# Side-chain requirements of a minibinder against a BolA-like protein

The surface covered by the minibinder on its target, a eukaryotic BolA-like protein, comprised the edge of a β-strand, an adjacent helix and the loop leading into that helix.

Target sequence: MAVSKEQVESVLKEKLQPTNLVVEDTSGGCGASFDVKIASPLFAGKRVLERHRMVNSALTEELKSIHALTIKPVTPEQWVE

Starting binder, 69 residues: GEEEEEEDAEVEFEFEVRFIDGRVVRERFRMRARDINDRLWDIVARRVRRIVPDDNAIVEITIRRRPAQ

Here is the predicted structure of the unmutated complex.
């Protein structure tokens, strides 16, 4: 099955309980590249690189089809529109 | 099969780190395709920490897989 923006959103909501989540397909709708901005209380006390690992772990299946992934993983207090 | 060829092949990644002060640093590395799921983030993390000892300076990280041909 093709990876969609909605699939990425659904998985991240389930696994990381974000307070804010923005997922954009940066490949013109082809599902090859995504930009993920995510705020989660689960990132509190985690170093930025550990937060990245948590996001990639949640997306294990989707990463098989994704060629580029940009992640900005912040705590809710760090979230900026 | 395709998985066997990809497992043996080296793949090239590029990571890009954007900092609070607007700097952008990019670094490329190669690894075996079979190691991606287990080791990608450990490698990226180690390399980024050499560039930036304070994680708080990092705004976002992009990882891009590129064909190593």
């Amino acid at each position: 099955m093709a990876v969609s923006k909605e699939q990425v959103e659904s998985v991240l909501k389930e696994k990381l309980q974000p307070t804010n989540l923005v997922v954009e397909d940066t490949s013109g709708g082809c599902g090859a590249s995504f930009d993920v901005k995510i705020a989660s209380p689960l990132f509190a006390g985690k170093r930025v690189l550990e937060r990245h690992r948590m996001v990639n772990s949640a997306l294990t299946e989707e990463l098989k089809s994704i060629h580029a992934l940009t992640i900005k993983p912040v705590t809710p207090e760090q979230w900026v529109e | 099969g395709e998985e066997e060829e990809e497992e043996d092949a080296e793949v090239e990644f590029e990571f890009e780190v954007r900092f609070i002060d607007g700097r952008v640093v990019r670094e490329r590395f190669r690894m075996r395709a079979r190691d991606i799921n287990d080791r990608l983030w450990d490698i990226v993390a180690r390399r980024v920490r050499r560039i930036v000892p304070d994680d708080n300076a990092i705004v976002e990280i992009t990882i891009r897989r590129r064909p190593a041909q």

In the starting complex, the binder's third strand paired with the target's strand edge, its second helix lay against the target helix, and the intervening loop reached target R47 and V48. All structures and binding effects were computed, and none was measured. Each mutant was compared with the template, the best design up to that point.

## 1. T62D

With T62D, predicted affinity for the target worsened greatly. In the binder's third strand, T62 had rested against target T70 and hydrogen-bonded to it, whereas the mutant could not be placed reliably on the target. Aspartate is charged and poorly suited to strands, so it may have undermined the pairing.

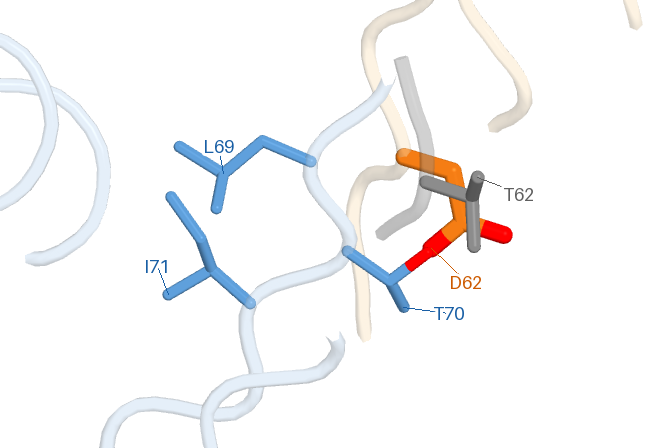
Binder substitution T62D, with the old side chain in gray, the new one in orange and target L69, T70 and I71 in blue. These views use one predicted model apiece and draw its polar contacts as dashes; the description keeps to bonds found in a majority of the models.

## 2. T62L

The T62L substitution reduced modelled affinity. Leucine still lay against target T70 but lacked the hydrogen bond, and binder D55 lost its hold on target V48. Both replacements removed threonine's hydroxyl and its strand-favoring β-branch, suggesting that one or both features mattered.

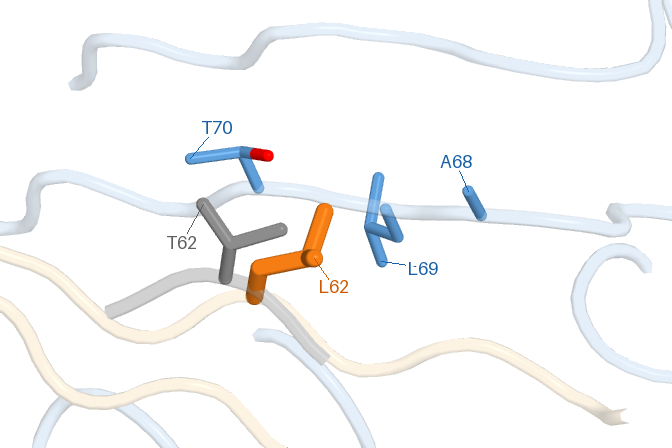
Binder T62L beside target A68, L69 and T70.

## 3. E60R

E60R in the binder was expected to leave affinity essentially intact, and it was not kept. At the start of the third strand, arginine leaned on target T70 and K72 as glutamate had. The position apparently accepted a long side chain of either charge.

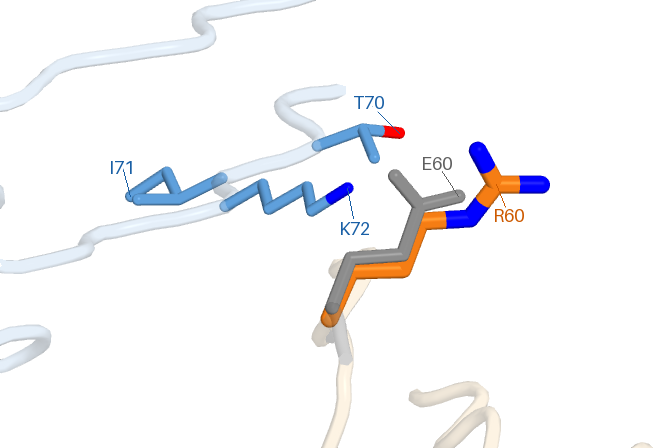
Binder E60R with target T70, I71 and K72.

## 4. I61L

For I61L, computed affinity declined. This third-strand residue kept its contact with target H52 and its backbone hydrogen bond to target I71, although binder D55 lost its hydrogen bond to target V48. Moving the side-chain branch outward may have altered the fit enough to disturb the loop.

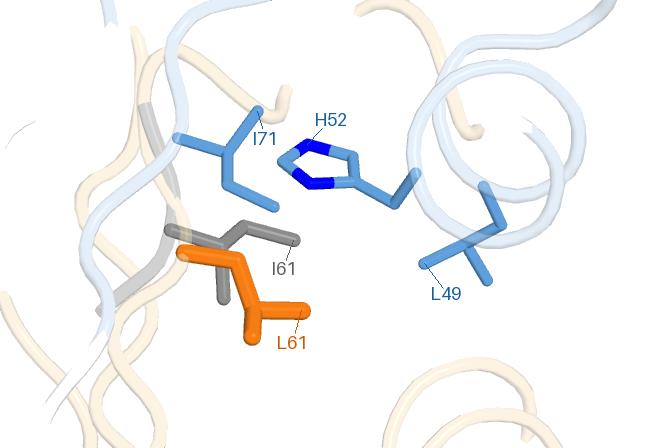
Binder I61L among target L49, H52 and I71.

## 5. W41F

The W41F substitution enhanced predicted affinity, and this mutant became the template. From the binder's second helix, phenylalanine met the same target residues as tryptophan: H52, R53 and N56. The contacts therefore did not explain the gain, though the smaller ring may have settled more easily against the target helix.

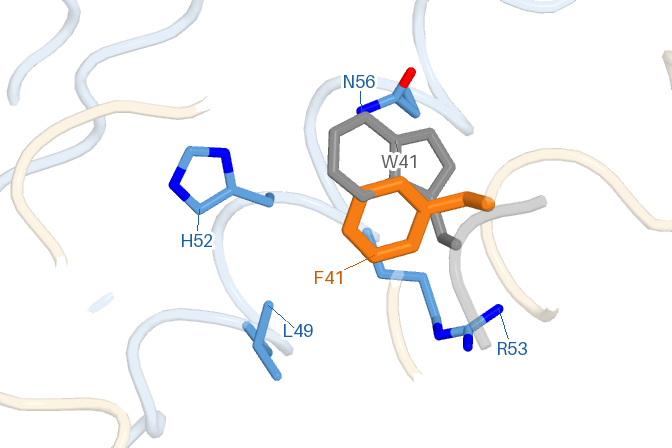
Binder W41F with target L49, H52, R53 and N56.

## 6. N37G

N37G was expected to make little difference to affinity and was not carried forward. In the binder's second helix, N37 had rested on target K64, while glycine only grazed target T60 and K64. The asparagine contact thus seemed dispensable.

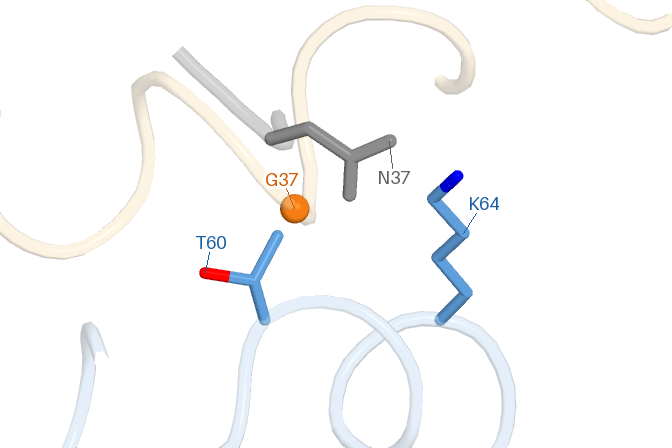
Binder N37G near target T60 and K64.

## 7. E10L

With E10L, modelled affinity was maintained, and the template stayed unchanged. Neither glutamate nor leucine made a persistent target contact from this position in the binder's first strand, so the added hydrophobic surface presumably had no partner.

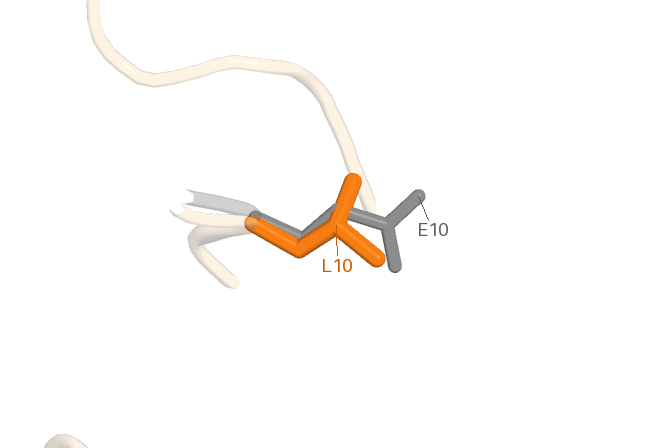
Binder E10L, with no target residue near enough to be drawn.

## 8. F41M

The F41M substitution reduced computed affinity. Methionine still reached target H52, R53 and N56, but offered a flexible chain in place of a flat, rigid ring. Together with the tryptophan result, this suggested that the target helix preferred a compact aromatic partner.

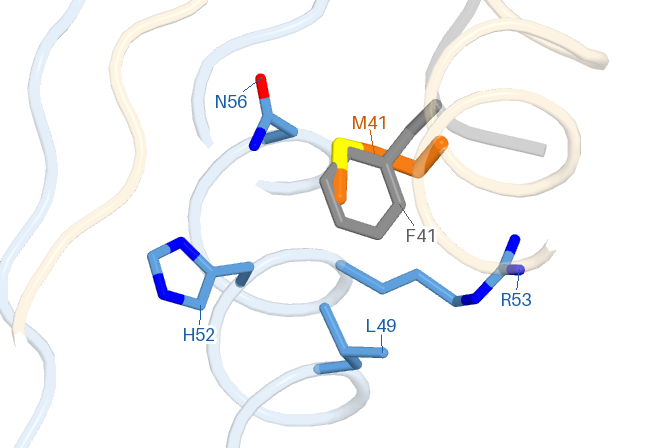
Binder F41M beside target L49, H52, R53 and N56.

## 9. E12N

E12N in the binder was expected to preserve affinity and was not adopted. This first-strand position had no lasting contact with the target in either form. Elsewhere, binder R65 gained a hydrogen bond to the backbone of target L63, without evident benefit.

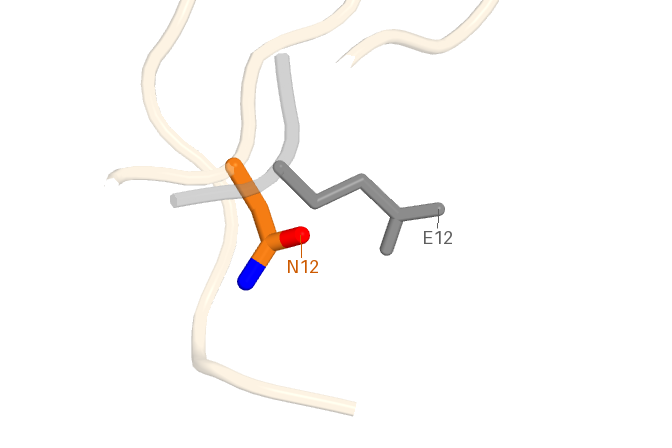
Binder E12N, with no target residue within drawing range.

## 10. I61T

For I61T, predicted affinity fell sharply. Binder I61 had lain against target H52 while pairing with the backbone of target I71, but no dependable arrangement emerged for the mutant. Threonine retains the β-branch yet is smaller and polar, implying that branching was insufficient without hydrophobic bulk.

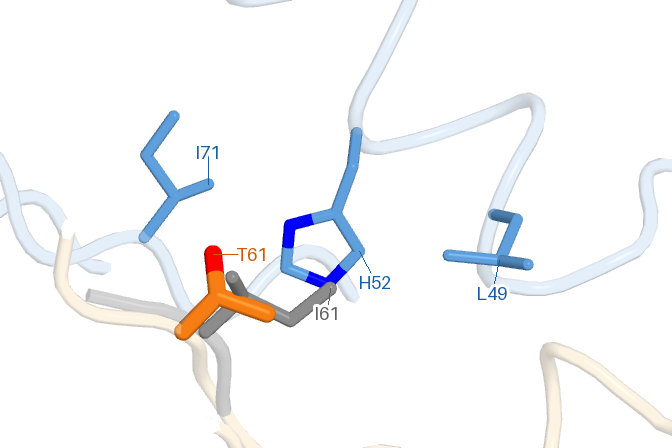
Binder I61T laid onto the template's pose, with target L49, H52 and I71.

## 11. I63F

The I63F substitution greatly reduced modelled affinity. This third-strand position kept its backbone hydrogen bond to target L69, and the ring added contact with target N56. Binder R65 gained a hydrogen bond to the backbone of target K64, while binder R64 left target A68. The bulkier side chain may have displaced the end of the strand at a cost that the new contacts could not repay.

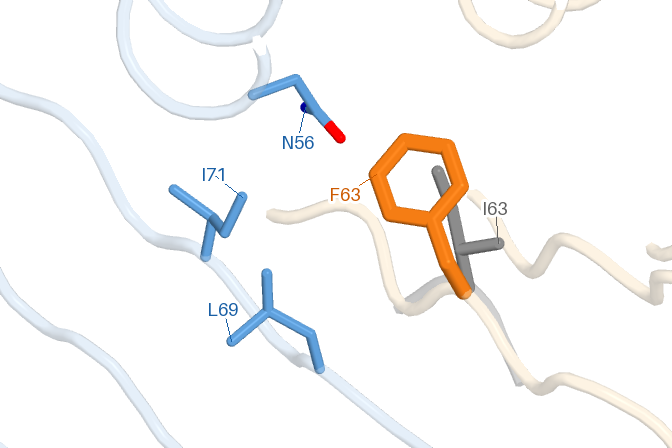
Binder I63F among target N56, L69 and I71.

## 12. D55W

D55W was expected to lower affinity substantially. In the template, this loop aspartate had nestled against target V48 and L49 and hydrogen-bonded to their backbone. Tryptophan made no stable contact, and binder R49 also lost touch with target L49. A small carboxylate suits the exposed backbone amides at the start of a helix, a role that tryptophan probably could not fill.

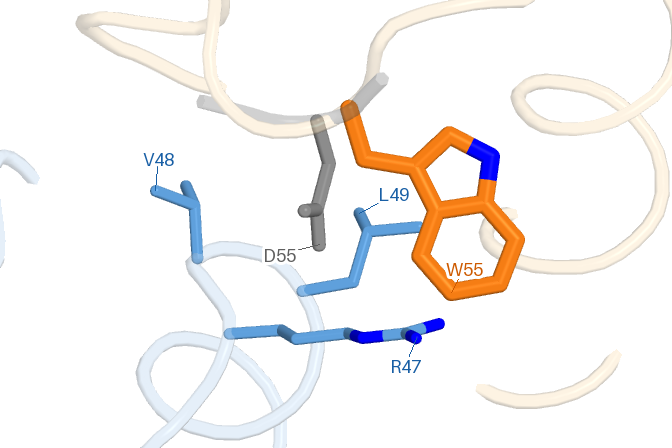
Binder D55W with target R47, V48 and L49.

## 13. D42E

With D42E, computed affinity held about level, and the template was retained. In the binder's second helix, D42 had formed a salt bridge with target R53, which glutamate only brushed. Binder R49 was also no longer near the like-charged target R47. These changes may have offset each other, or the bridge may have contributed little.

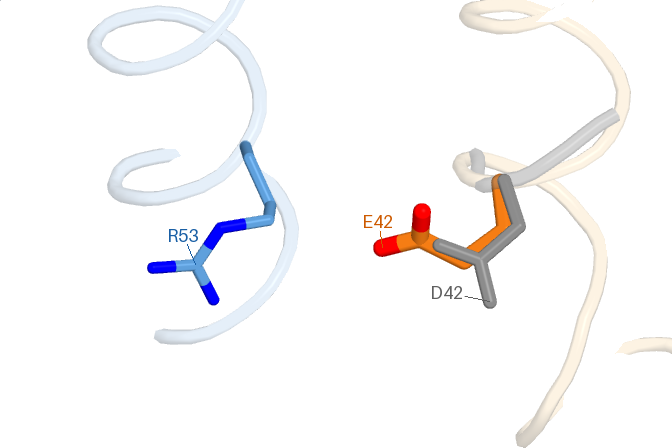
Binder D42E beside target R53.

## 14. I63M

The I63M substitution weakened predicted binding. The backbone hydrogen bond to target L69 survived, leaving no explanation in the contacts. Since phenylalanine had also fared poorly, isoleucine's compact, β-branched shape probably supported this part of the strand better than either longer side chain.

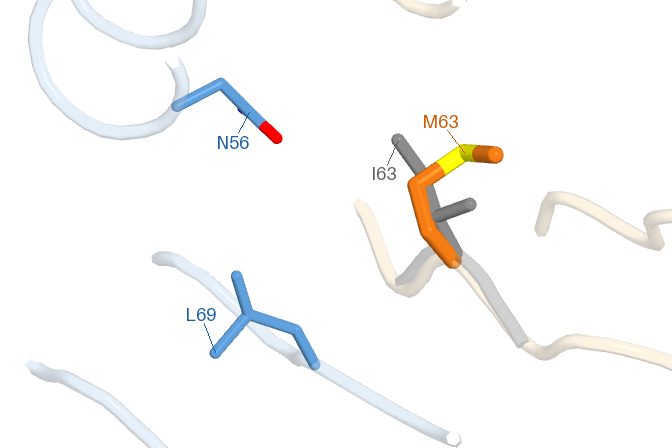
Binder I63M near target N56 and L69.

## 15. I61K

I61K in the binder was expected to lower affinity severely. Where isoleucine had engaged target H52 and I71, lysine yielded no trustworthy model of the complex. A charge was probably costly in this position, consistent with polar threonine having done more harm than nonpolar leucine.

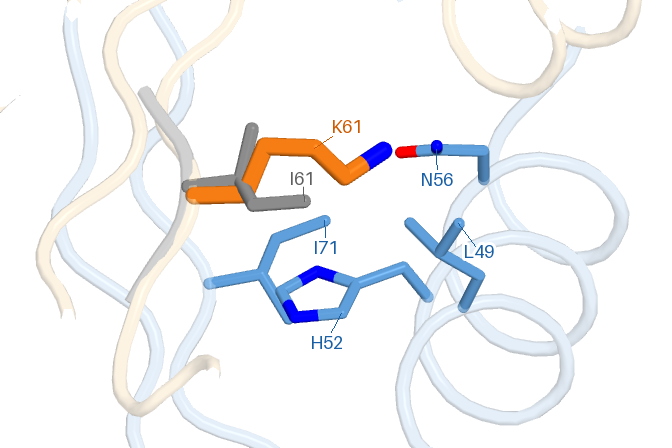
Binder I61K with target L49, H52, N56 and I71.

## 16. V59R

For V59R, modelled affinity was roughly unchanged, and valine was kept. In the loop just before the binder's third strand, both residues lay against target K72. Tolerance of arginine beside a lysine suggested that its charged tip could escape into solvent.

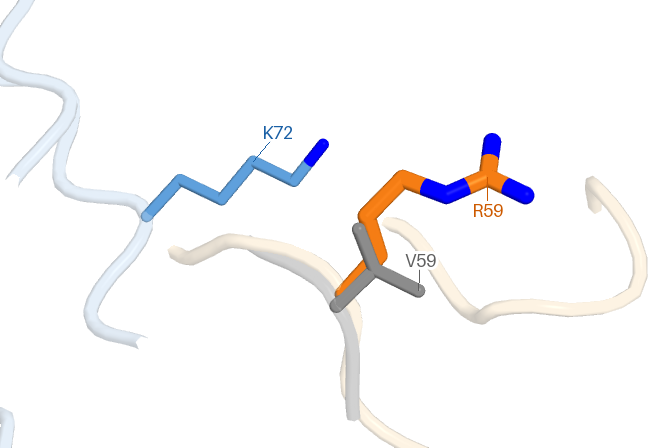
Binder V59R beside target K72.

## 17. E60T

The E60T substitution enhanced predicted affinity and was carried forward. In the template, binder E60 had touched target T70 and sat near the like-charged target D35. Threonine instead rested on target K72. The binder loop also rearranged: I58 gained contact with target V74 and Q78, while D55 formed a backbone-to-backbone hydrogen bond with target V48 and released target L49. Binder R49 no longer lay near target R47.

Relief of repulsion may have helped, but arginine had also removed the negative charge without benefit, albeit on the earlier template. Threonine's short, strand-favoring side chain therefore plausibly contributed.

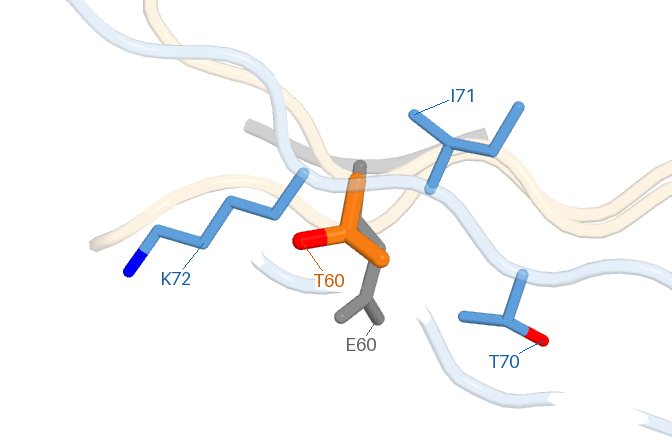
Binder E60T with target T70, I71 and K72.

## The resulting design and the target's preferences

The best design was W41F+E60T. Its predicted binding was far better than that of the starting binder, and its interface was modelled with confidence.

Final binder: GEEEEEEDAEVEFEFEVRFIDGRVVRERFRMRARDINDRLFDIVARRVRRIVPDDNAIVTITIRRRPAQ

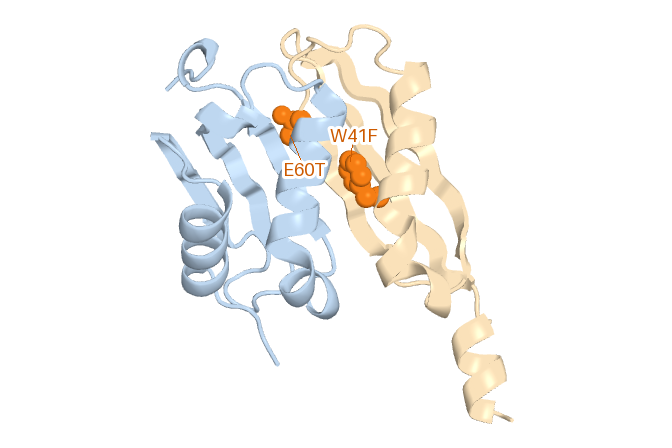
The final complex, with the target in pale blue, the binder in pale orange and the side chains changed by W41F+E60T as orange spheres.

The predictions favored a binder strand whose residues 61, 63 and 65 paired through the backbone with target I71, L69 and H67, respectively. Along it they preferred β-branched side chains: threonine at 60, hydrophobic isoleucine at 61 and 63, and threonine at 62 to hydrogen-bond with target T70. On the target helix, they favored a compact aromatic ring from binder position 41 against H52, R53 and N56, with an aspartate at binder position 55 near the helix's start. In the final model, that aspartate also formed a salt bridge with target R47.

The substitutions tried at binder positions 10, 12, 37, 42 and 59 made little computed difference. The predictions argued against replacing the ring at 41 with a flexible chain or giving up β-branching at 61 to 63. They weighed most heavily against a polar or charged residue at 61, aspartate at 62, and a bulky aromatic at 55 or 63.